# A nanobody against a Helicobacter flavodoxin-like fold protein

## The starting design and its site

The starting design was a 118-residue nanobody (VHH) modelled against a flavodoxin-like fold domain-containing protein from Helicobacter. All structures and binding effects described here were predicted by computation, not measured in a laboratory.

Target sequence: MSILVVLAHPNLSTQSRVNKALKEALSSTSVEISDLYAQYPNFKIDIAGEQDKLIKAKSLVFQFPMFWYSCPALLKQYFDDVLTYGFVYGSKGKALADKTFALAISLGAREGDFQGKFSLESVLTPFRAISHFIGTKYAAPFLTYDTGNLSDTALQAQARGYQEWVKGLA

Starting nanobody: QVQLVESGGGLVRPGGSLRLSCAASGSISDLLLMGWYRQAPGKQRELVARILNSGNIGYADSVKGRFTISRDNAKNAVYLQMNSLKPEDTAVYYCNAFDADEDYKNYWGQGTQVTVSS

A model of the two together, with the target as the first chain:
């Protein structure tokens, strides 16, 4: 069973304690990782190569920090460039149908911060809409809140939970 | 299971052409994807071109406009016409086939050498 993690963090090694730990937790697994910022720092995505990775995976995980209630710019460009007519939409565009579509999001916000004007579910609706439109099955997201305040012990536990959650998508 | 046999590699001068062929045999269901990867010395294996059973085609940017992939579903064969070859196209080319209906089975040929040299 094949799992692809599409990872988008612009400064993973220098500015992301959490996303780095989550990525490293997968190093002992057979999970394939497409690290977008490492591969495409100039934003020129290998569209056919990324489409090939998507086709060959049963479960798709998009791992990123929440930036401005959305995703980092290169992940947005990935969706714009890789999810093309005739591949994932149009009358013959069913290449990703019935695959699992899952988000793994890290947030500086606490869980309680989404009890006011905007629920987290409403903020994530554009991703659920993408998943629905391309015919995938939207899974419950893996969420890491309060990233600036996680202890090392809490982060290690989160990373173990991430590995288990990813394996469960198989 | 499925066995893939490549042919058509060889030595050619820059600007020349080669046609790679790959035939699948064995216990074949509907192959979702057939395609070509290549691996140059010291580099990672990279997608060159792939074609889905729907007819959807993808090319690596470095070969777009010079290479043409096609498939014959009745023969379970895939072809790569390589025109305007450059020294940077030198690599071992691997046929690839993917069967989503057989528990995501991914099949590889043994490779055929393509060398583009003066």
């Amino acid at each position: 069973m094949s799992i692809l993690v599409v990872l988008a963090h612009p400064n993973l090694s220098t500015q992301s304690r959490v996303n780095k730990a989550l990525k490293e937790a997968l190093s002992s697994t057979s999970v394939e990782i497409s690290d977008l910022y490492a591969q495409y720092p100039n934003f020129k995505i290998d569209i056919a190569g990324e489409q090939d990775k998507l086709i060959k995976a049963k479960s798709l995980v998009f791992q990123f920090p929440m930036f401005w209630y959305s995703c980092p710019a290169l992940l947005k460009q990935y969706f714009d460039d890789v999810l093309t007519y005739g591949f994932v939409y149009g009358s013959k565009g069913k290449a990703l149908a019935d695959k699992t579509f899952a988000l793994a999001i890290s947030l500086g916000a606490r869980e309680g911060d989404f009890q006011g004007k905007f629920s987290l579910e409403s903020v994530l609706t554009p991703f659920r809409a993408i998943s629905h439109f391309i015919g995938t099955k939207y899974a419950a997201p893996f969420l890491t809140y309060d990233t600036g305040n996680l202890s090392d012990t809490a982060l290690q536990a989160q990373a173990r939970g991430y590995q288990e959650w990813v394996k469960g998508l198989a | 299971q499925v066995q893939l046999v490549e042919s058509g590699g060889g030595l050619v001068r820059p600007g020349g052409s080669l046609r790679l062929s790959c035939a699948a045999s064995g216990s074949i269901s509907d192959l979702l994807l057939m395609g070509w990867y290549r691996q140059a010395p010291g580099k990672q294996r990279e997608l060159v071109a792939r074609i889905l059973n729907s007819g959807n085609i993808g090319y690596a940017d470095s070969v777009k406009g010079r290479f043409t992939i096609s498939r014959d579903n009745a023969k379970n064969a895939v072809y790569l016409q390589m025109n305007s070859l450059k020294p940077e196209d030198t690599a071992v080319y691997y046929c690839n086939a993917f069967d989503a209906d057989e528990d995501y089975k991914n099949y590889w040929g043994q490779g055929t050498q393509v060398t583009v040299s003066s």

Residues are numbered sequentially along each chain, not by an antibody scheme.

The nanobody lay across a target helix running through A48, Q51, D52, I55 and K56. Binder L33, R50, L52 and F98 gathered around target I55, while CDR3 surrounded target K56 and reached K99 through Y104. In the framework, L47 rested on target A48 and Y37 hydrogen-bonded to target D52. CDR2 also reached the target loop containing G86.

Each variant was made from the best design so far, called the parent, and compared with it. Replacements always refer to the binder.

## CDR2 beside the helix

R50K changed a CDR2 arginine that hydrogen-bonded to target Q51 and packed against I55. Its predicted affinity trailed the parent's. Lysine kept both interactions and added packing on target A48 and Q51, so the contacts do not explain the decline.

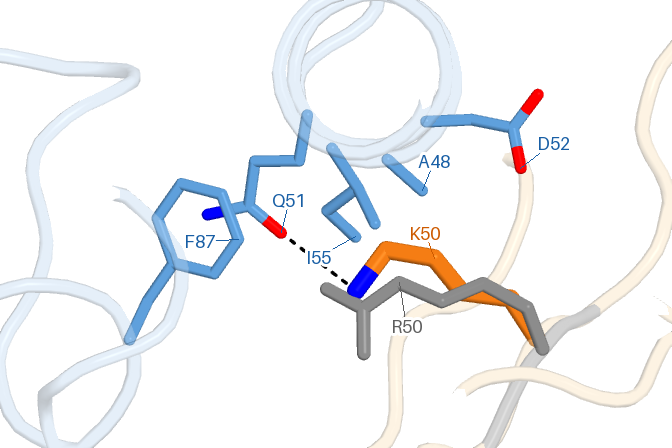
R50K near target A48, Q51, D52 and I55, with the old side chain gray, the new one orange and target residues blue. Here and below, any dashes link polar atoms that lie close in one sampled model; some don't hold up in repeat predictions, and the text doesn't count them.

S54E/G58V changed two CDR2 residues that only grazed target K92 and A48, respectively. The pair sharply lowered predicted affinity. No reliable binding pose emerged. Valine may have crowded a space that suited glycine, but its effect was not separated from the glutamate's.

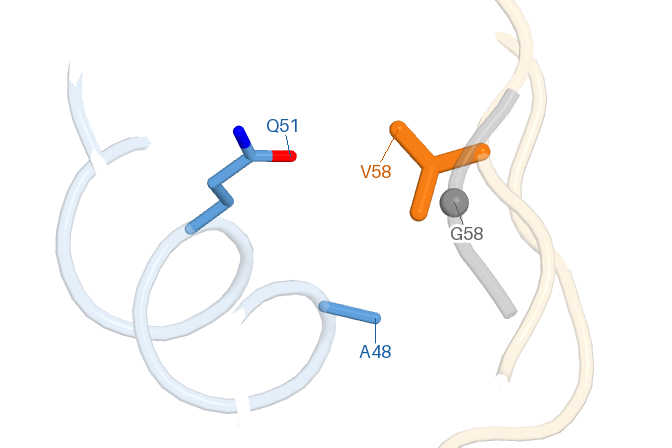
G58V beside target A48 and Q51.

## The three CDRs around target I55, K56 and G86

L33A/F98W replaced a CDR1 leucine and a CDR3 phenylalanine, both packed against target I55 and K56. Predicted affinity declined. Tryptophan kept those contacts but alanine made no stable ones, and binder Y104 and N106 stopped packing on target K56. New CDR2 contacts with target G86 and F87 apparently did not make up for the thinner packing on the helix.

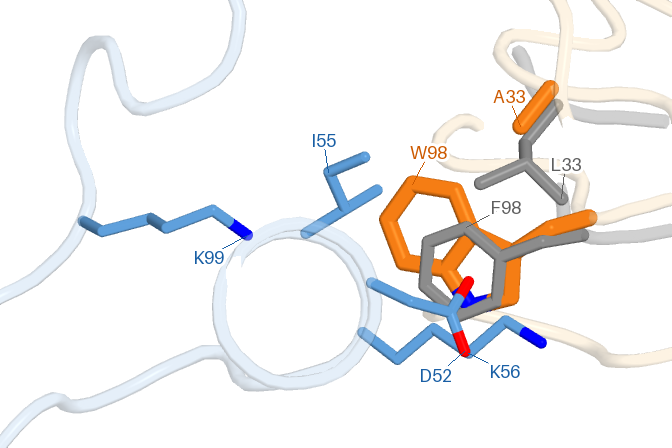
L33A/F98W with target D52, I55, K56 and K99.

N56V/F98E changed the CDR2 asparagine bonded to the backbone of target G86, along with the ring covering I55 and K56. With these introduced, binding was predicted to weaken greatly. The model found no dependable pose. Valine has no side-chain hydrogen-bond donor, and glutamate would put a charge against nonpolar target I55, so either could have contributed.

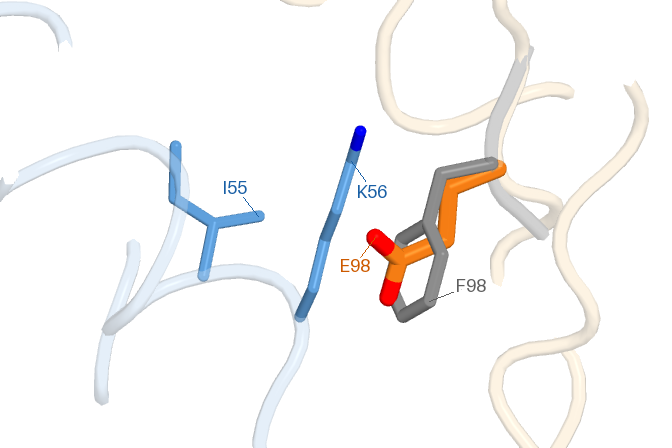
F98E laid onto the parent's pose, beside target I55 and K56.

K105E reversed the charge of a CDR3 residue with no lasting target contact. It was predicted to be roughly neutral for binding, and the parent was kept. The glutamate also stayed clear of the target, which probably explains why its charge mattered little.

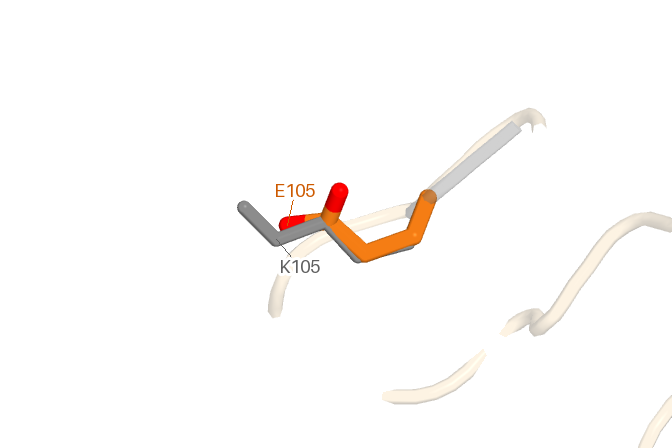
K105E, with no target residue close enough to be drawn.

N56I/N106W replaced the asparagine bonded to target G86 and a CDR3 asparagine resting on target K56. Computed affinity fell far below the parent's. The variant had no convincing pose. A lost hydrogen bond and added bulk beside the target lysine are both plausible causes.

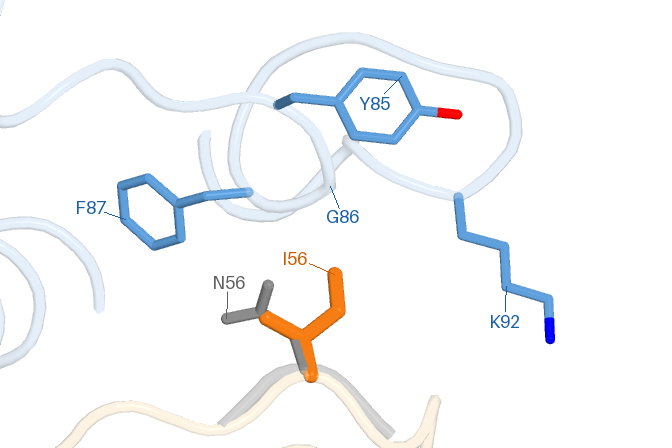
N56I laid onto the parent's pose, near target Y85, G86, F87 and K92.

L33F/S54N changed the leucine on target I55 and K56 and the serine just brushing K92. Together they lowered predicted affinity. Asparagine gained hydrogen bonds to the backbone at target G86 and K92. Phenylalanine, however, packed on target D52 and K56 and left I55, which binder R50 also stopped packing against. Poorer coverage of that isoleucine may have outweighed the new bonds.

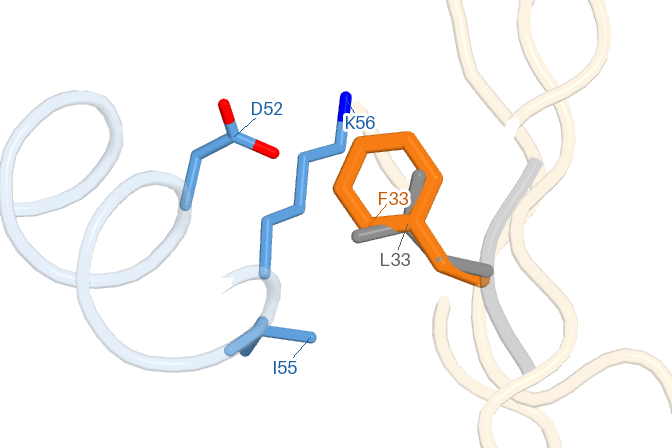
L33F with target D52, I55 and K56.

F98S removed the CDR3 ring lying on target I55 and K56. Predicted affinity dropped steeply. Serine made only glancing contact with the lysine. This single replacement suggests that position 98 needed a large nonpolar surface to cover the isoleucine and the hydrocarbon part of the lysine.

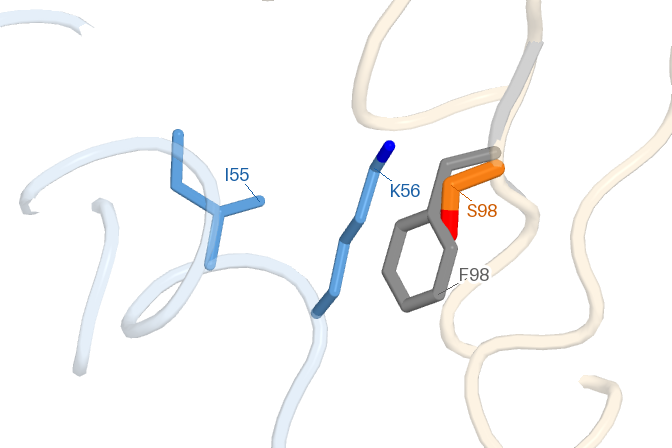
F98S beside target I55 and K56.

N56Q/F98Y lengthened the amide bonded to target G86 and added a hydroxyl to the ring on I55 and K56. Binding was expected to become much weaker. Glutamine lost the bond and only skimmed target Q51, G86 and F87. Tyrosine packed on target K56 and bonded to its backbone but left I55, while binder Y104 lost its contacts with target K56 and K99. These chemically modest changes seem to have loosened both ends of the interface.

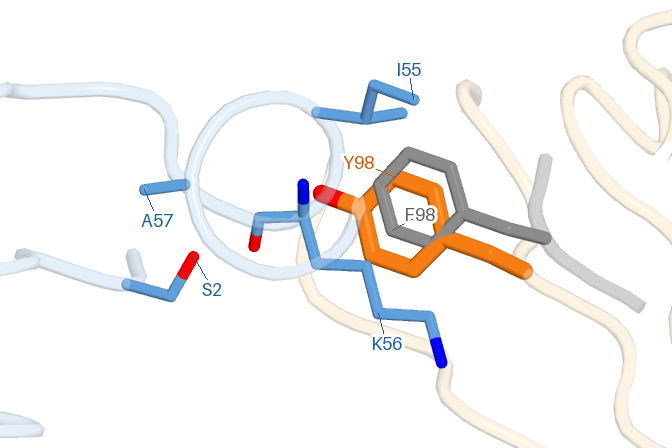
F98Y with target I55, K56 and A57.

L32I/R50S changed a CDR1 leucine at the fringe of target I55 and the arginine on Q51 and I55. The pair was predicted to be detrimental to binding. Isoleucine made no consistent contact, and serine scarcely reached target D52. Losing the arginine's reach and hydrogen bond is a likely cause, though it was not isolated.

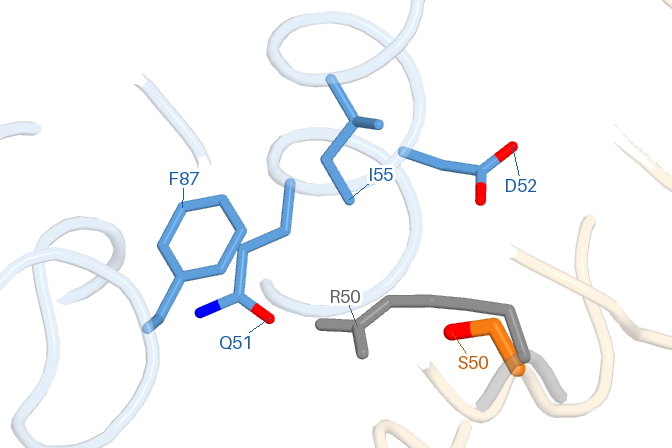
R50S with target Q51, D52, I55 and F87.

## Target loop residues T84 to A95 and the adjoining helix

N56Y/N106D replaced the asparagines that bonded to target G86 and packed on target K56. Its predicted affinity exceeded the parent's, and it became the new parent. Tyrosine hydrogen-bonded to target Q51 and T84 and packed on Q51, G86 and F87, bridging helix and loop. Aspartate kept the packing on target K56 and added a salt bridge. Binder R50 left target I55, packed and formed a salt bridge with D52, and bonded to the A48 backbone. Broader packing and paired charges probably both helped, but their shares are unknown.

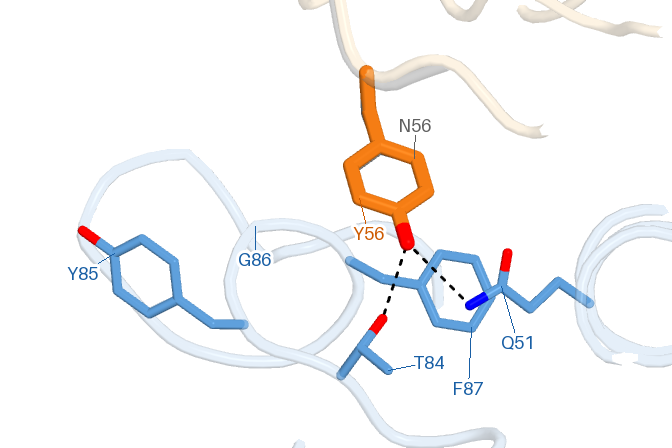
N56Y with target Q51, T84, G86 and F87.

L33F/Y56E changed the leucine on target I55 and the tyrosine spanning Q51, T84, G86 and F87. This greatly lowered predicted affinity. Phenylalanine again sat on target D52 and missed I55, while glutamate only grazed the tyrosine's partners. Binder R50 also lost its bond to target A48 and its packing on D52. A flexible acid seems a poor substitute for the ring, though both replacements may have contributed.

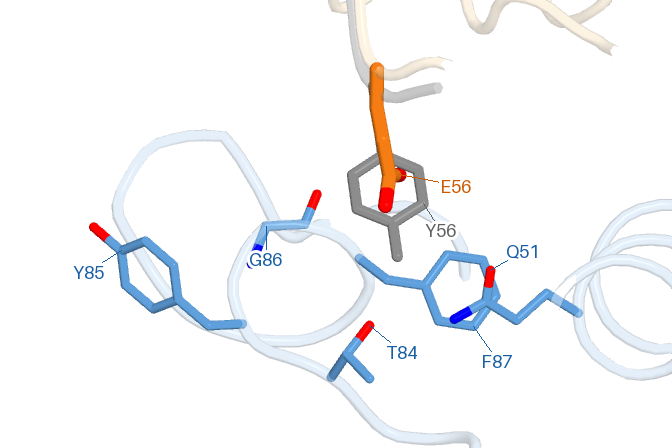
Y56E with target Q51, T84, G86 and F87.

S54Y enlarged the CDR2 serine that lightly touched target K92. Predicted affinity improved, and this variant became the parent. Tyrosine packed on target K92 and hydrogen-bonded to the G86 backbone, although binder L32 lost its packing on target I55. The ring probably helped by lying along the lysine's hydrocarbon chain while also anchoring the loop.

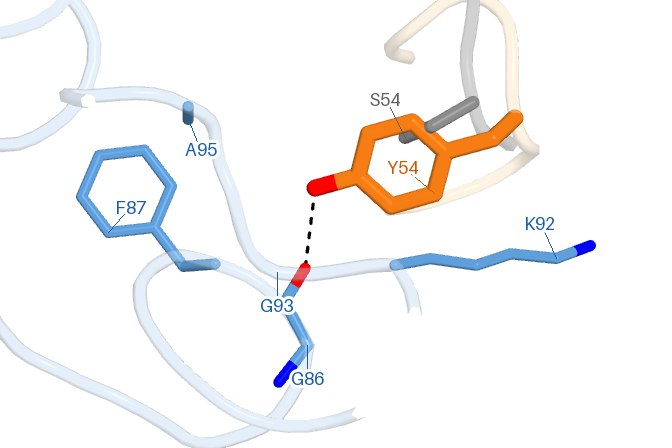
S54Y with target G86, F87, K92 and A95.

Y54S/Y56I removed both CDR2 tyrosines, the first on target G86 and K92, the second on Q51, T84, G86 and F87. Binding was predicted to weaken markedly. Serine only brushed target K92, isoleucine only brushed G86, and binder R50 lost its bond to target A48. Neither new side chain appeared able to match a tyrosine's reach and hydrogen bonding.

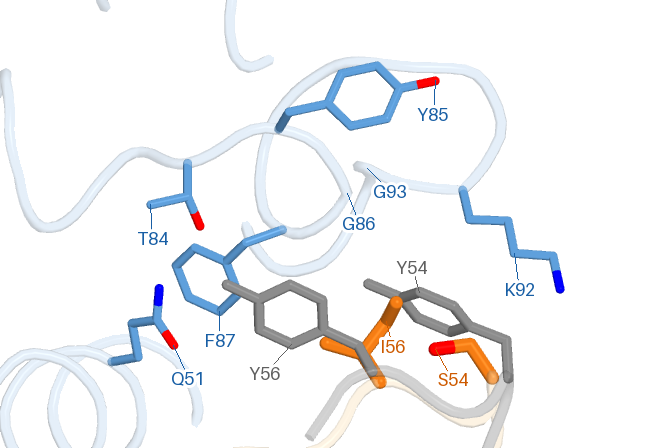
Y54S/Y56I with target Q51, T84, G86, F87 and K92.

R50L/Y54P replaced the arginine engaging target A48, Q51 and D52 and the tyrosine on G86 and K92. The pair was predicted to be strongly detrimental. No trustworthy pose was obtained. Leucine cannot make the arginine's polar bonds, and proline may have distorted CDR2 as well as giving up the tyrosine's contacts.

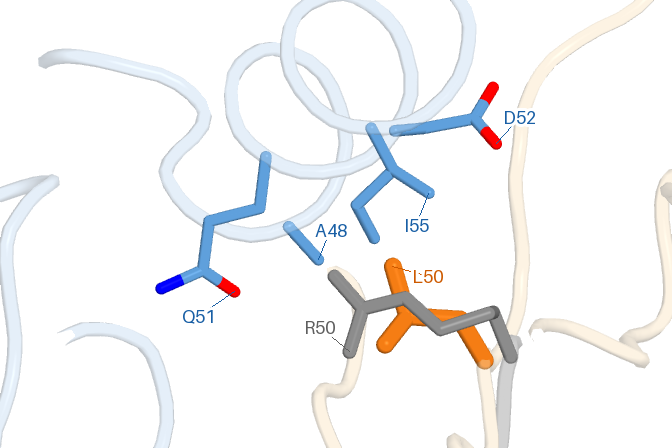
R50L with target A48, Q51, D52 and I55.

## CDR1 and CDR2 around target I55 and K92

L32F/N53D changed the leucine at the edge of target I55 and a CDR2 asparagine with no persistent target contact. Computed affinity surpassed the parent's, and both replacements were carried forward. Phenylalanine packed on target I55 and A95, while aspartate stayed off the target. The added nonpolar contact is the likelier explanation, but an indirect effect of the aspartate cannot be excluded.

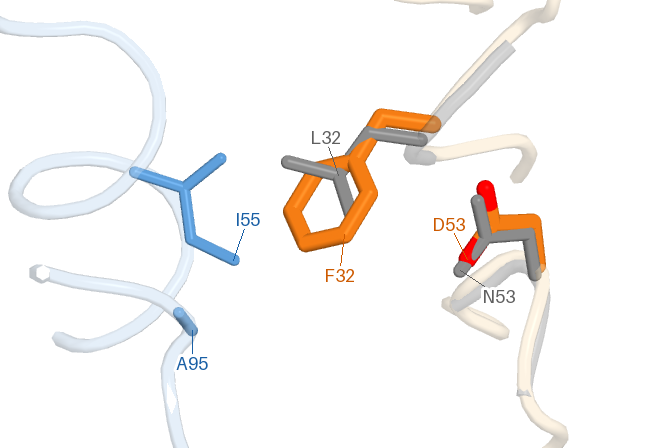
L32F/N53D with target I55 and A95.

L33I/Y54K changed the leucine on target I55 and K56 and the tyrosine on G86 and K92. The pair lowered predicted affinity by a wide margin. The model did not settle on a credible pose. Lysine may have been repelled by target K92, and isoleucine's branch near the backbone may have fitted the helix poorly.

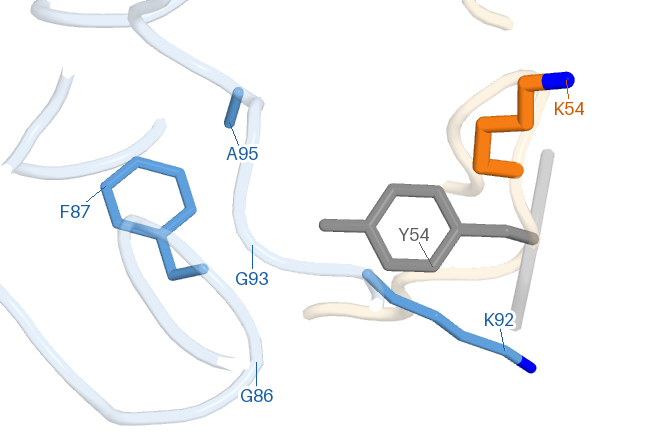
Y54K with target G86, F87, K92 and A95.

## The whole interface

The best design overall carried L32F/N53D/S54Y/N56Y/N106D. It was predicted to bind far better than the starting design, with a confidently modelled interface.

Final nanobody: QVQLVESGGGLVRPGGSLRLSCAASGSISDLFLMGWYRQAPGKQRELVARILDYGYIGYADSVKGRFTISRDNAKNAVYLQMNSLKPEDTAVYYCNAFDADEDYKDYWGQGTQVTVSS

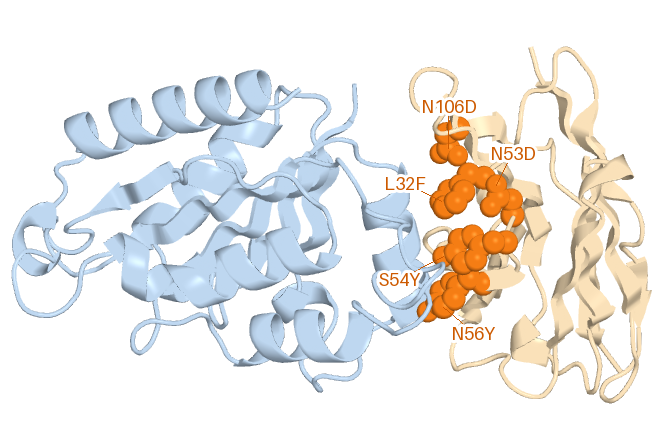
The final complex, with the target pale blue, the binder pale orange and side chains that differ from the start as orange spheres.

The predictions favored nonpolar coverage of target I55 by binder F32, L33, L52 and F98, with F32 extending to target A95. Target K56 suited a mixed surrounding: packing from binder L33, F98 and Y104, a hydrogen bond from N96 and an acid at 106. On the helix's polar stretch, binder R50 served target Q51 and D52, supported by framework Y37 and L47. The target loop favored tyrosines at binder positions 54 and 56, each combining ring packing with hydrogen bonds.

The predictions argued against shrinking binder F98 or trading R50 for lysine. With less certainty, because they came in pairs, they also disfavored replacing L33, putting branched aliphatic or acidic side chains at 56, and placing lysine or proline at 54.